Side-chain substitutions in a minibinder for an Activator of Hsp90 ATPase homologue domain

A loop glutamate stands out in this site, lying within reach of both helices of a 67-residue minibinder. It belongs to the target, an Activator of Hsp90 ATPase homologue 1/2-like C-terminal domain-containing protein from Alphaproteobacteria. Every structure and binding outcome described here is computed, not measured.

Target sequence: MTHQTVQHGTATMEKRLSASLTRVFAAWADPEQRKAWNSPSAEIDMRIDAADFSVGGEDVTTCLAGGEAIAIVRGRYHDIVPDKRIVYTEIIASMEATEGACLVSAEFLPDGEGTRLVMTLQTVALDGSALLEEAQAGWGSALIRLEELLQAG

Starting binder: SEKNDLKKLYLRLAFLYAAYDAIDRQNSGKDKNVSVPLETDATDEEIKILMEIIKAILDILKEKIAQ

Co-folded model of the target and the binder:
């Protein structure tokens, strides 16, 4: 067994939503809506420091506990097809180190009058970070909150 | 530093909380296609108790981090 310092993982998640393609896509496109659902945990608050939802655009998000920064996520959009798909990368850093990177592909597919959301995460975890497991858990948790947001309004 | 150690612990537990929350919701039949990287033999009731304990710890850590 070799002692690699970089681990890789792929996870696919799917969610069937009653909301329309346009409504589901808007929840991703609008940074104010993202604040309501996209945190990786109910116990982590998000502050959006920068948001530019366009190809080549960058997001910067600070994760907070008790008003204190505990992580920073820097993302860049590579492909945006309205109501159909978003592809972007995130670099995730704790206060002391870069934890890794994640390539996120989100597809918004018709499901009757609703939406079938298919997400694929391709993650690189650095220096034994828990990012493979945590990215999957965080996105799974976020998708639950997305469903709740869309049902409330 | 000690504060950064608390922040790291907070992150680990907040993600553990998120994983249990997802499992709890799957067991209730609400989110059947959510995948989580956590293996557990815990019953539904045990998962809820673990989440309460983790939440209590997170509340303490949050207060210490904010000081």
């Amino acid at each position: 067994m070799t002692h690699q310092t970089v681990q890789h993982g792929t996870a696919t998640m799917e969610k069937r939503l009653s909301a329309s393609l346009t409504r589901v896509f808007a929840a991703w496109a609008d940074p104010e809506q993202r604040k309501a659902w996209n945190s990786p945990s109910a116990e982590i608050d998000m502050r959006i420091d920068a948001a530019d939802f366009s190809v080549g655009g960058e997001d910067v998000t600070t994760c907070l506990a008790g008003g204190e920064a505990i992580a920073i996520v820097r993302g860049r959009y590579h492909d945006i097809v309205p109501d159909k798909r978003i592809v972007y990368t995130e670099i995730i850093a704790s206060m002391e180190a870069t934890e890794g990177a994640c390539l996120v592909s989100a597809e918004f597919l018709p499901d009757g009058e609703g939406t079938r959301l298919v997400m694929t995460l391709q993650t690189v975890a650095l220096d034994g970070s828990a990012l493979l497991e945590e990215a999957q858990a965080g996105w799974g948790s976020a998708l639950i909150r997305l469903e709740e947001l869309l049902q409330a309004g | 530093s000690e504060k950064n150690d608390l922040k790291k612990l907070y992150l680990r537990l907040a993600f553990l909380y998120a994983a249990y929350d997802a499992i709890d919701r799957q067991n209730s039949g609400k989110d059947k296609n959510v995948s989580v990287p956590l293996e557990t033999d815990a019953t539904d009731e045990e998962i809820k108790i673990l989440m309460e304990i983790i939440k209590a710890i997170l509340d303490i850590l949050k207060e210490k981090i904010a000081q």

The binder's first helix supplies most contacts, and a long loop joins it to the second. Each design modifies, and is compared with, the working design, meaning the best so far. Substituted residues always belong to the binder.

The first design has tryptophan in place of loop residue Asn33, which grazes target Glu14, Lys15 and Arg16, and histidine in place of second-helix Lys62, which salt-bridges target Glu43. As predicted, the pair is a large loss for binding. No reliable bound arrangement emerges, so contacts cannot show which substitution is responsible.

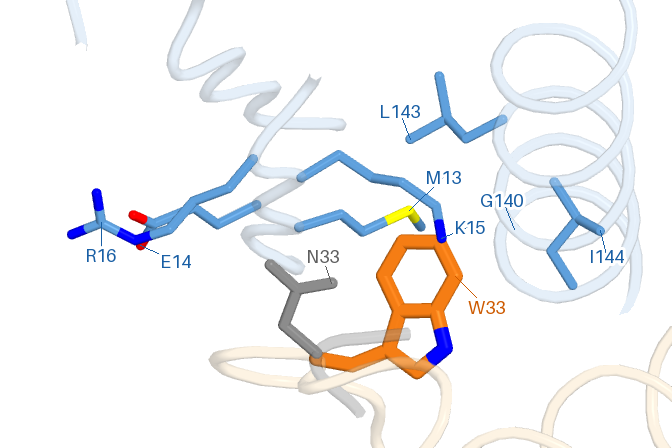
Tryptophan (orange) in place of Asn33 (gray), near target Glu14, Lys15 and Arg16 (blue). These views use one predicted model apiece and draw its polar contacts as dashes; only those that persist from model to model count as bonds in the text.

The second design has histidine in place of first-helix Ala14, which rests against target Ile44 and hydrogen-bonds through its backbone to target Ser41. With this substitution, predicted binding suffers. Histidine reaches both partners, but binder Tyr10, Tyr17 and Ala18 lose contacts with the same target loop, suggesting that the ring crowds a close fit.

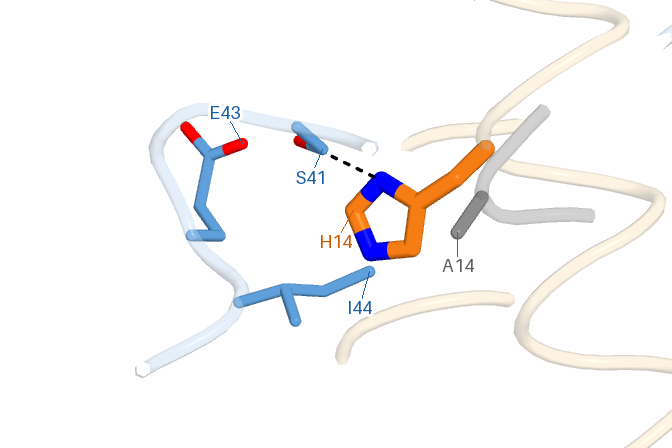
Histidine in place of Ala14, with target Ser41, Glu43 and Ile44.

The third design combines lysine in place of first-helix Ala19, which skims target Ala137, with leucine in place of the lightly engaged Asn33. Should both be made, recognition of the target is expected to improve. Leu33 lies against target Lys15 and binder Leu38 gains target Gln136, while Lys19 makes little contact. Closer loop packing may contribute, though neither substitution is isolated. This becomes the working design.

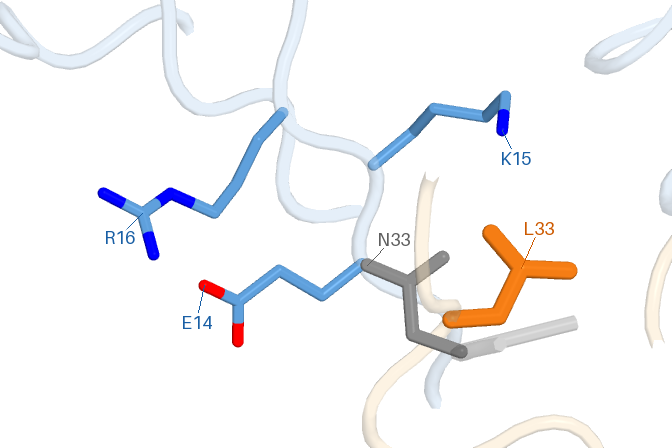
Leucine in place of Asn33, with target Glu14, Lys15 and Arg16.

The fourth design has valine in place of Ala14, beside target Ser41 and Ile44, and methionine in place of loop residue Leu38, which contacts target Gln136 and Ala137. Modeling suggests that the binder loses much of its affinity. Val14 meets target Pro40 and Ile44 but lacks the backbone hydrogen bond, and Met38 makes only glancing contact. Crowding by branched valine and looser loop packing could both matter.

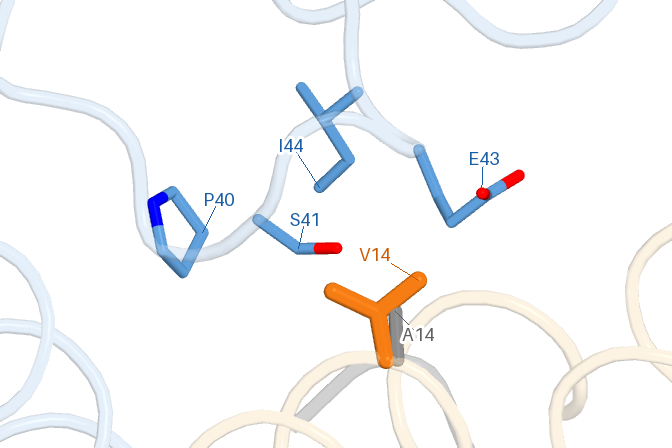
Valine in place of Ala14, with target Pro40, Ser41 and Ile44.

The fifth design has glycine in place of loop residue Asp31, near the like-charged target Glu147, and methionine in place of second-helix Ala66, which touches target Gly66. By the predictions, the pair is essentially neutral for binding. Met66 keeps that contact and glycine removes a possible repulsion, but binder Lys62 loses its salt bridge, perhaps offsetting any benefit. Neither is kept.

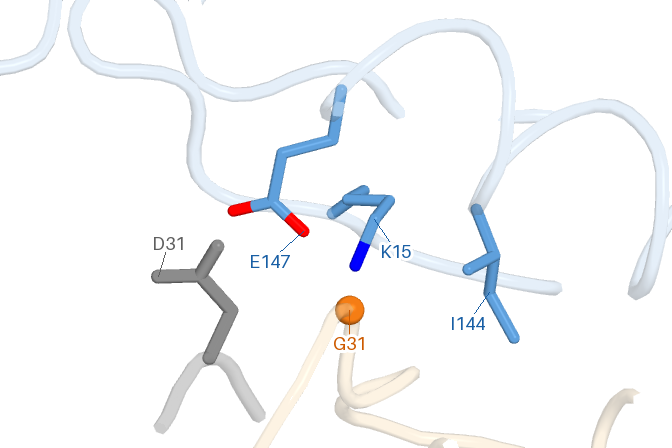
Glycine in place of Asp31 near target Lys15 and Glu147, with the old binder laid onto the new pose.

The sixth design has methionine in place of second-helix Lys55, which lies along target Glu43 and forms a salt bridge with it. In this case, computed binding suffers. Methionine preserves the packing but cannot pair with the carboxylate, so the charge probably matters. New contacts from binder Leu33 to target Gly140 and Leu143 do not compensate.

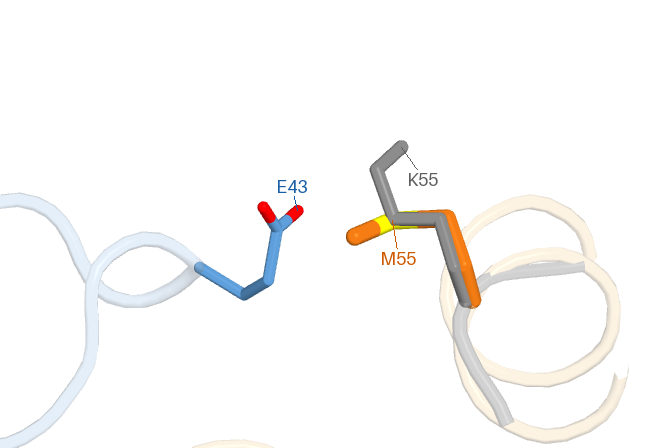
Methionine in place of Lys55, with target Glu43.

The seventh design has isoleucine in place of first-helix Ala22, which scarcely reaches target Gly140, Ser141 and Ile144, and restores asparagine in place of Leu33, which contacts target Lys15. Should both be made, recognition is predicted to improve. Ile22 settles onto target Ala137, Gly140 and Ser141, small residues that plausibly leave room for a larger hydrophobic group. Asn33 pairs its backbone with that of target Arg16, and binder Lys19 now reaches target Glu133. The credit cannot be divided, and both substitutions enter the working design.

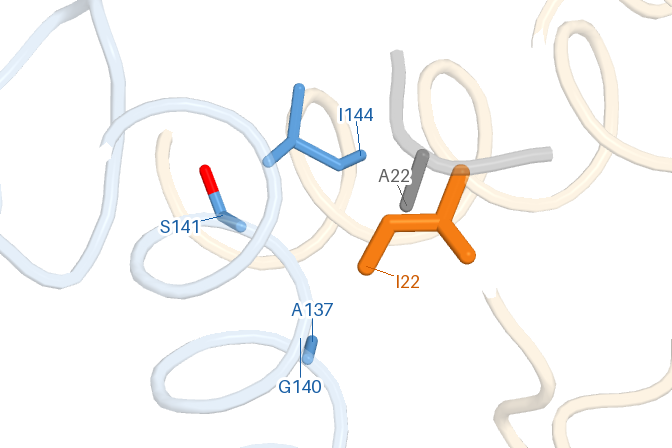
Isoleucine in place of Ala22, with target Ala137, Gly140 and Ser141.

The eighth design has glutamate in place of Asp31, which now salt-bridges target Lys15 while remaining near target Glu147. Modeling suggests that the binder retains about the same affinity. The longer side chain reaches target Ile144 but keeps both the attraction and the repulsion, which may explain why little changes. Asp31 stays.

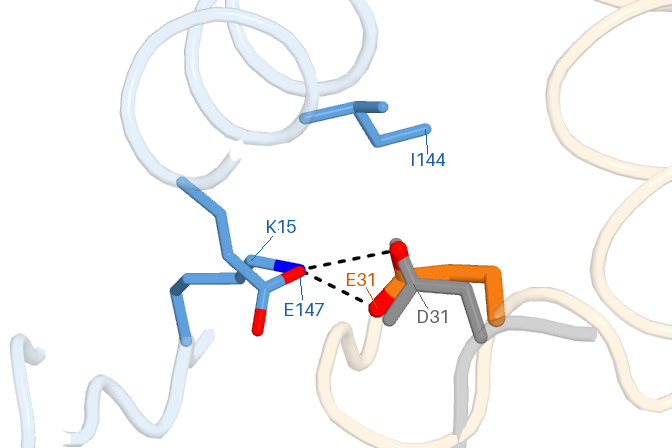
Glutamate in place of Asp31, with target Lys15, Ile144 and Glu147.

The ninth design has aspartate in place of Asn33, the backbone partner of target Arg16. On the computed evidence, this is of little consequence for binding. Aspartate keeps the packing and the hydrogen bond, presumably because a main-chain bond does not require the side-chain amide. Asn33 stays.

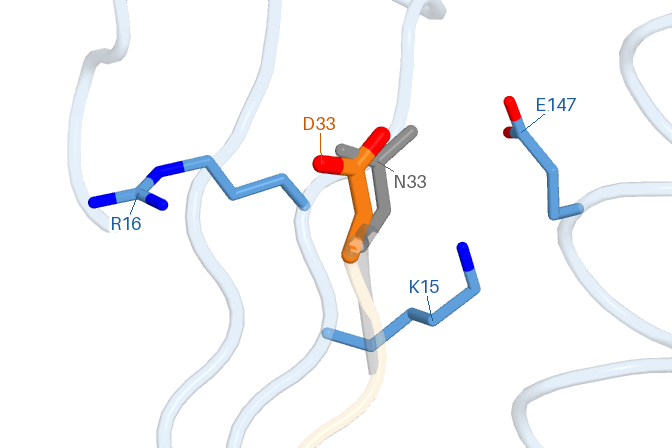
Aspartate in place of Asn33, with target Lys15, Arg16 and Glu147.

The tenth design has leucine in place of Ile65, which touches target Glu68 from the end of the second helix. As for this exchange, predicted binding is largely unaffected. Leucine only brushes the target, while binder Lys3 picks up packing against target Glu68, suggesting that the original contact is dispensable. The substitution is not retained.

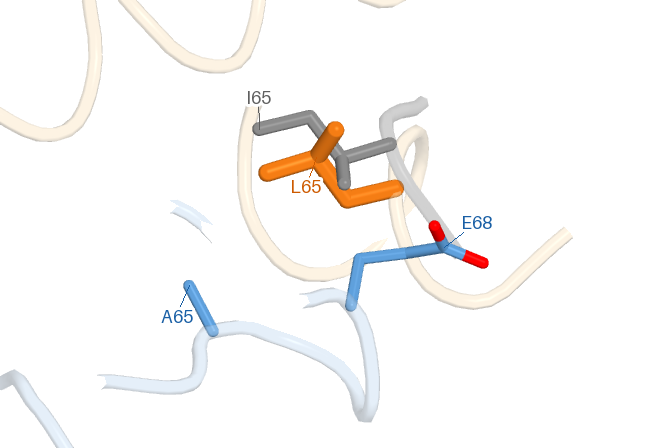
Leucine in place of Ile65, with target Ala65 and Glu68.

The eleventh design has leucine in place of loop residue Val34, which leans on target Lys15. Should it be made, recognition is expected to improve. Leu34 touches both Lys15 and Ile144 of the target, and binder Ala18 gains target Ala137. The extra reach probably lets one hydrophobic side chain span the target's strand and helix. Leu34 joins the working design.

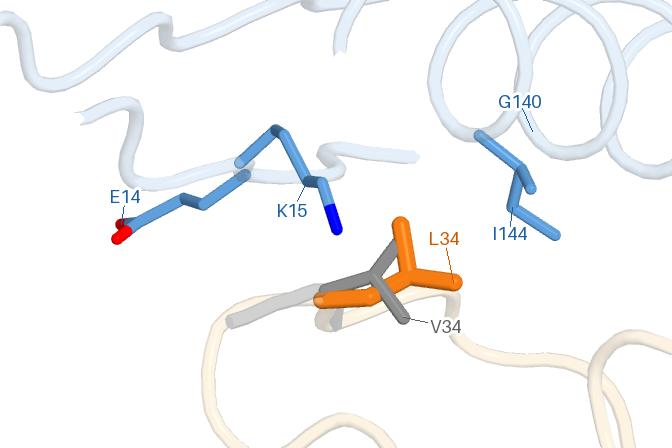
Leucine in place of Val34, with target Lys15 and Ile144.

The twelfth design has serine in place of Lys19, now salt-bridged to target Glu133, and glycine in place of first-helix Arg25, which lies against target Ile144. Modeling suggests that the binder loses affinity. Both interactions disappear, and the small replacements also favor helices less, so either substitution could account for the decline.

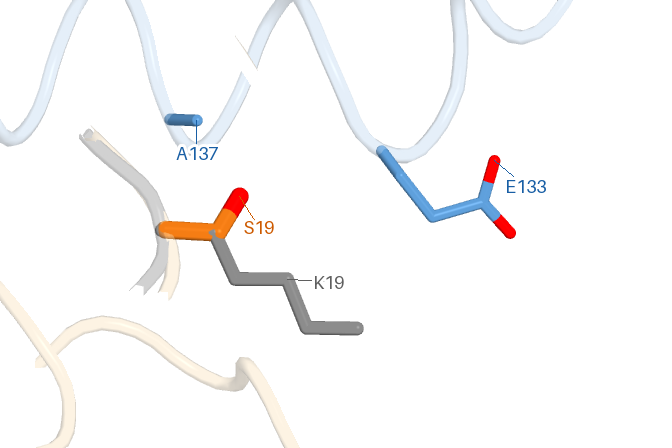
Serine in place of Lys19, with target Glu133 and Ala137.

The thirteenth design alters the second helix, with alanine in place of Leu58, which touches target Glu43, and methionine in place of Asp59, whose negative charge lies near that glutamate. Judged by the models, the pair makes little difference to binding. Neither new residue holds a contact, so lost packing and relieved repulsion may cancel. Neither is carried forward.

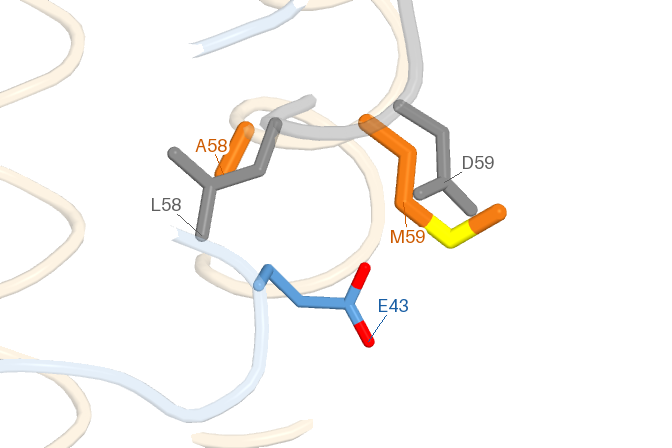
Alanine in place of Leu58 and methionine in place of Asp59, with target Glu43.

The fourteenth design has threonine in place of N-terminal Ser1, which grazes target Glu96, and lysine in place of Arg25, against target Ile144. For this pair, predicted binding is about unchanged. Thr1 remains peripheral and Lys25 keeps the contact, suggesting that a long aliphatic stem suffices there. The working design stands.

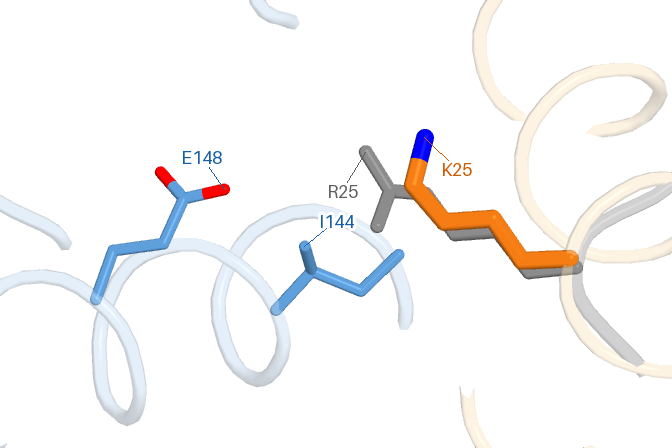
Lysine in place of Arg25, with target Ile144 and Glu148.

The fifteenth design has valine in place of loop residue Ser35, the backbone partner of target Glu14, and tyrosine in place of Asp59, near target Glu43. Should both be made, recognition is expected to continue much as before. Val35 keeps the hydrogen bond and adds packing, whereas Tyr59 finds no stable partner. The backbone seems to be what counts at position 35, and neither substitution is adopted.

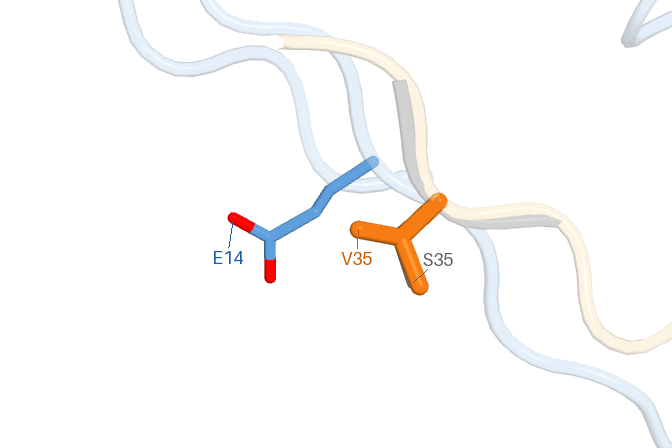
Valine in place of Ser35, with target Glu14.

The sixteenth design has leucine in place of first-helix Arg12, which salt-bridges target Glu99 and Glu134. Modeling suggests that the binder roughly retains its affinity. Leucine loses both bridges and hardly reaches the target, so the contacts do not explain the result. Arg12 stays.

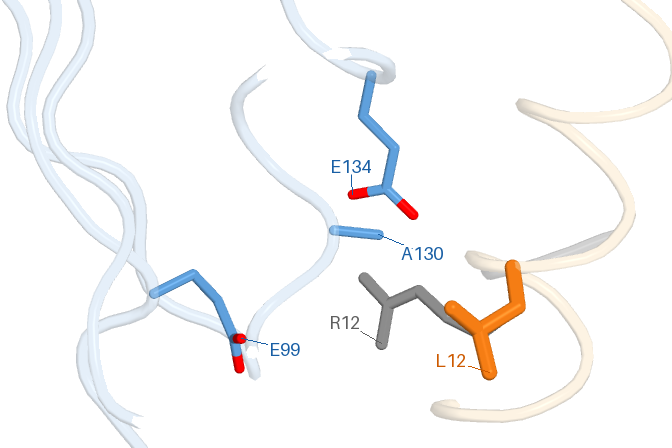
Leucine in place of Arg12, with target Glu99 and Glu134.

The seventeenth design has lysine in place of loop residue Pro37, which skirts target Ala11, Thr12, Met13 and Gln136. By the predictions, this is close to neutral for binding. Lysine only grazes target Gln136, consistent with a marginal position, and is not kept.

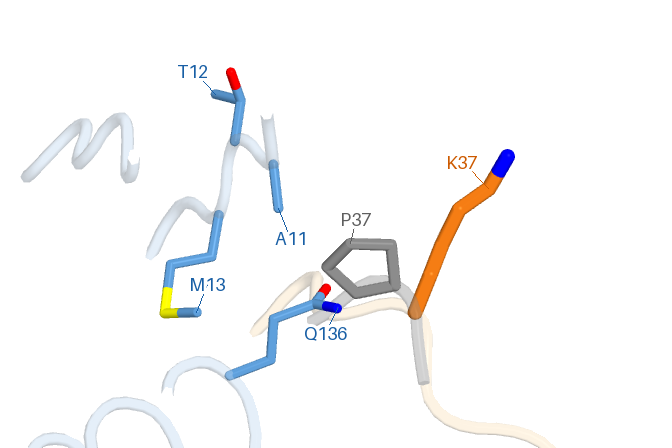
Lysine in place of Pro37, with target Met13 and Gln136.

The best design overall is the eleventh, which differs from the start by Lys19, Ile22 and Leu34. Its predicted binding is far better than that of the start, and its interface is modeled with confidence.

Final binder: SEKNDLKKLYLRLAFLYAKYDIIDRQNSGKDKNLSVPLETDATDEEIKILMEIIKAILDILKEKIAQ

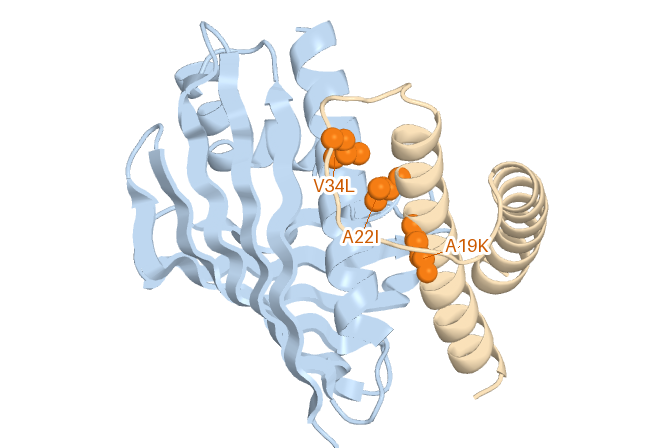
The final complex, with the target pale blue, the binder pale orange and side chains that differ from the start as orange spheres.

The predictions favor a first helix that fits the target closely. Binder Tyr10, Leu11 and Phe15, never varied here, cover target Ile70, Ala71 and Pro40. Position 14 does best as alanine, while the favored design has larger hydrophobic residues at 22, over target Ala137 and Gly140, and at 34, between target Lys15 and Ile144. A long side chain at 25 and leucine at 38 add packing, and loop positions 33 and 35 pair with the target's strand through their backbones.

The models also favor lysine at 55 opposite target Glu43 and, less certainly, at 19 opposite target Glu133, although the salt bridges of binder Arg12 appear dispensable. They argue against enlarging position 14, removing the charge at 55, shortening 19 and 25 together, or combining tryptophan at 33 with histidine at 62.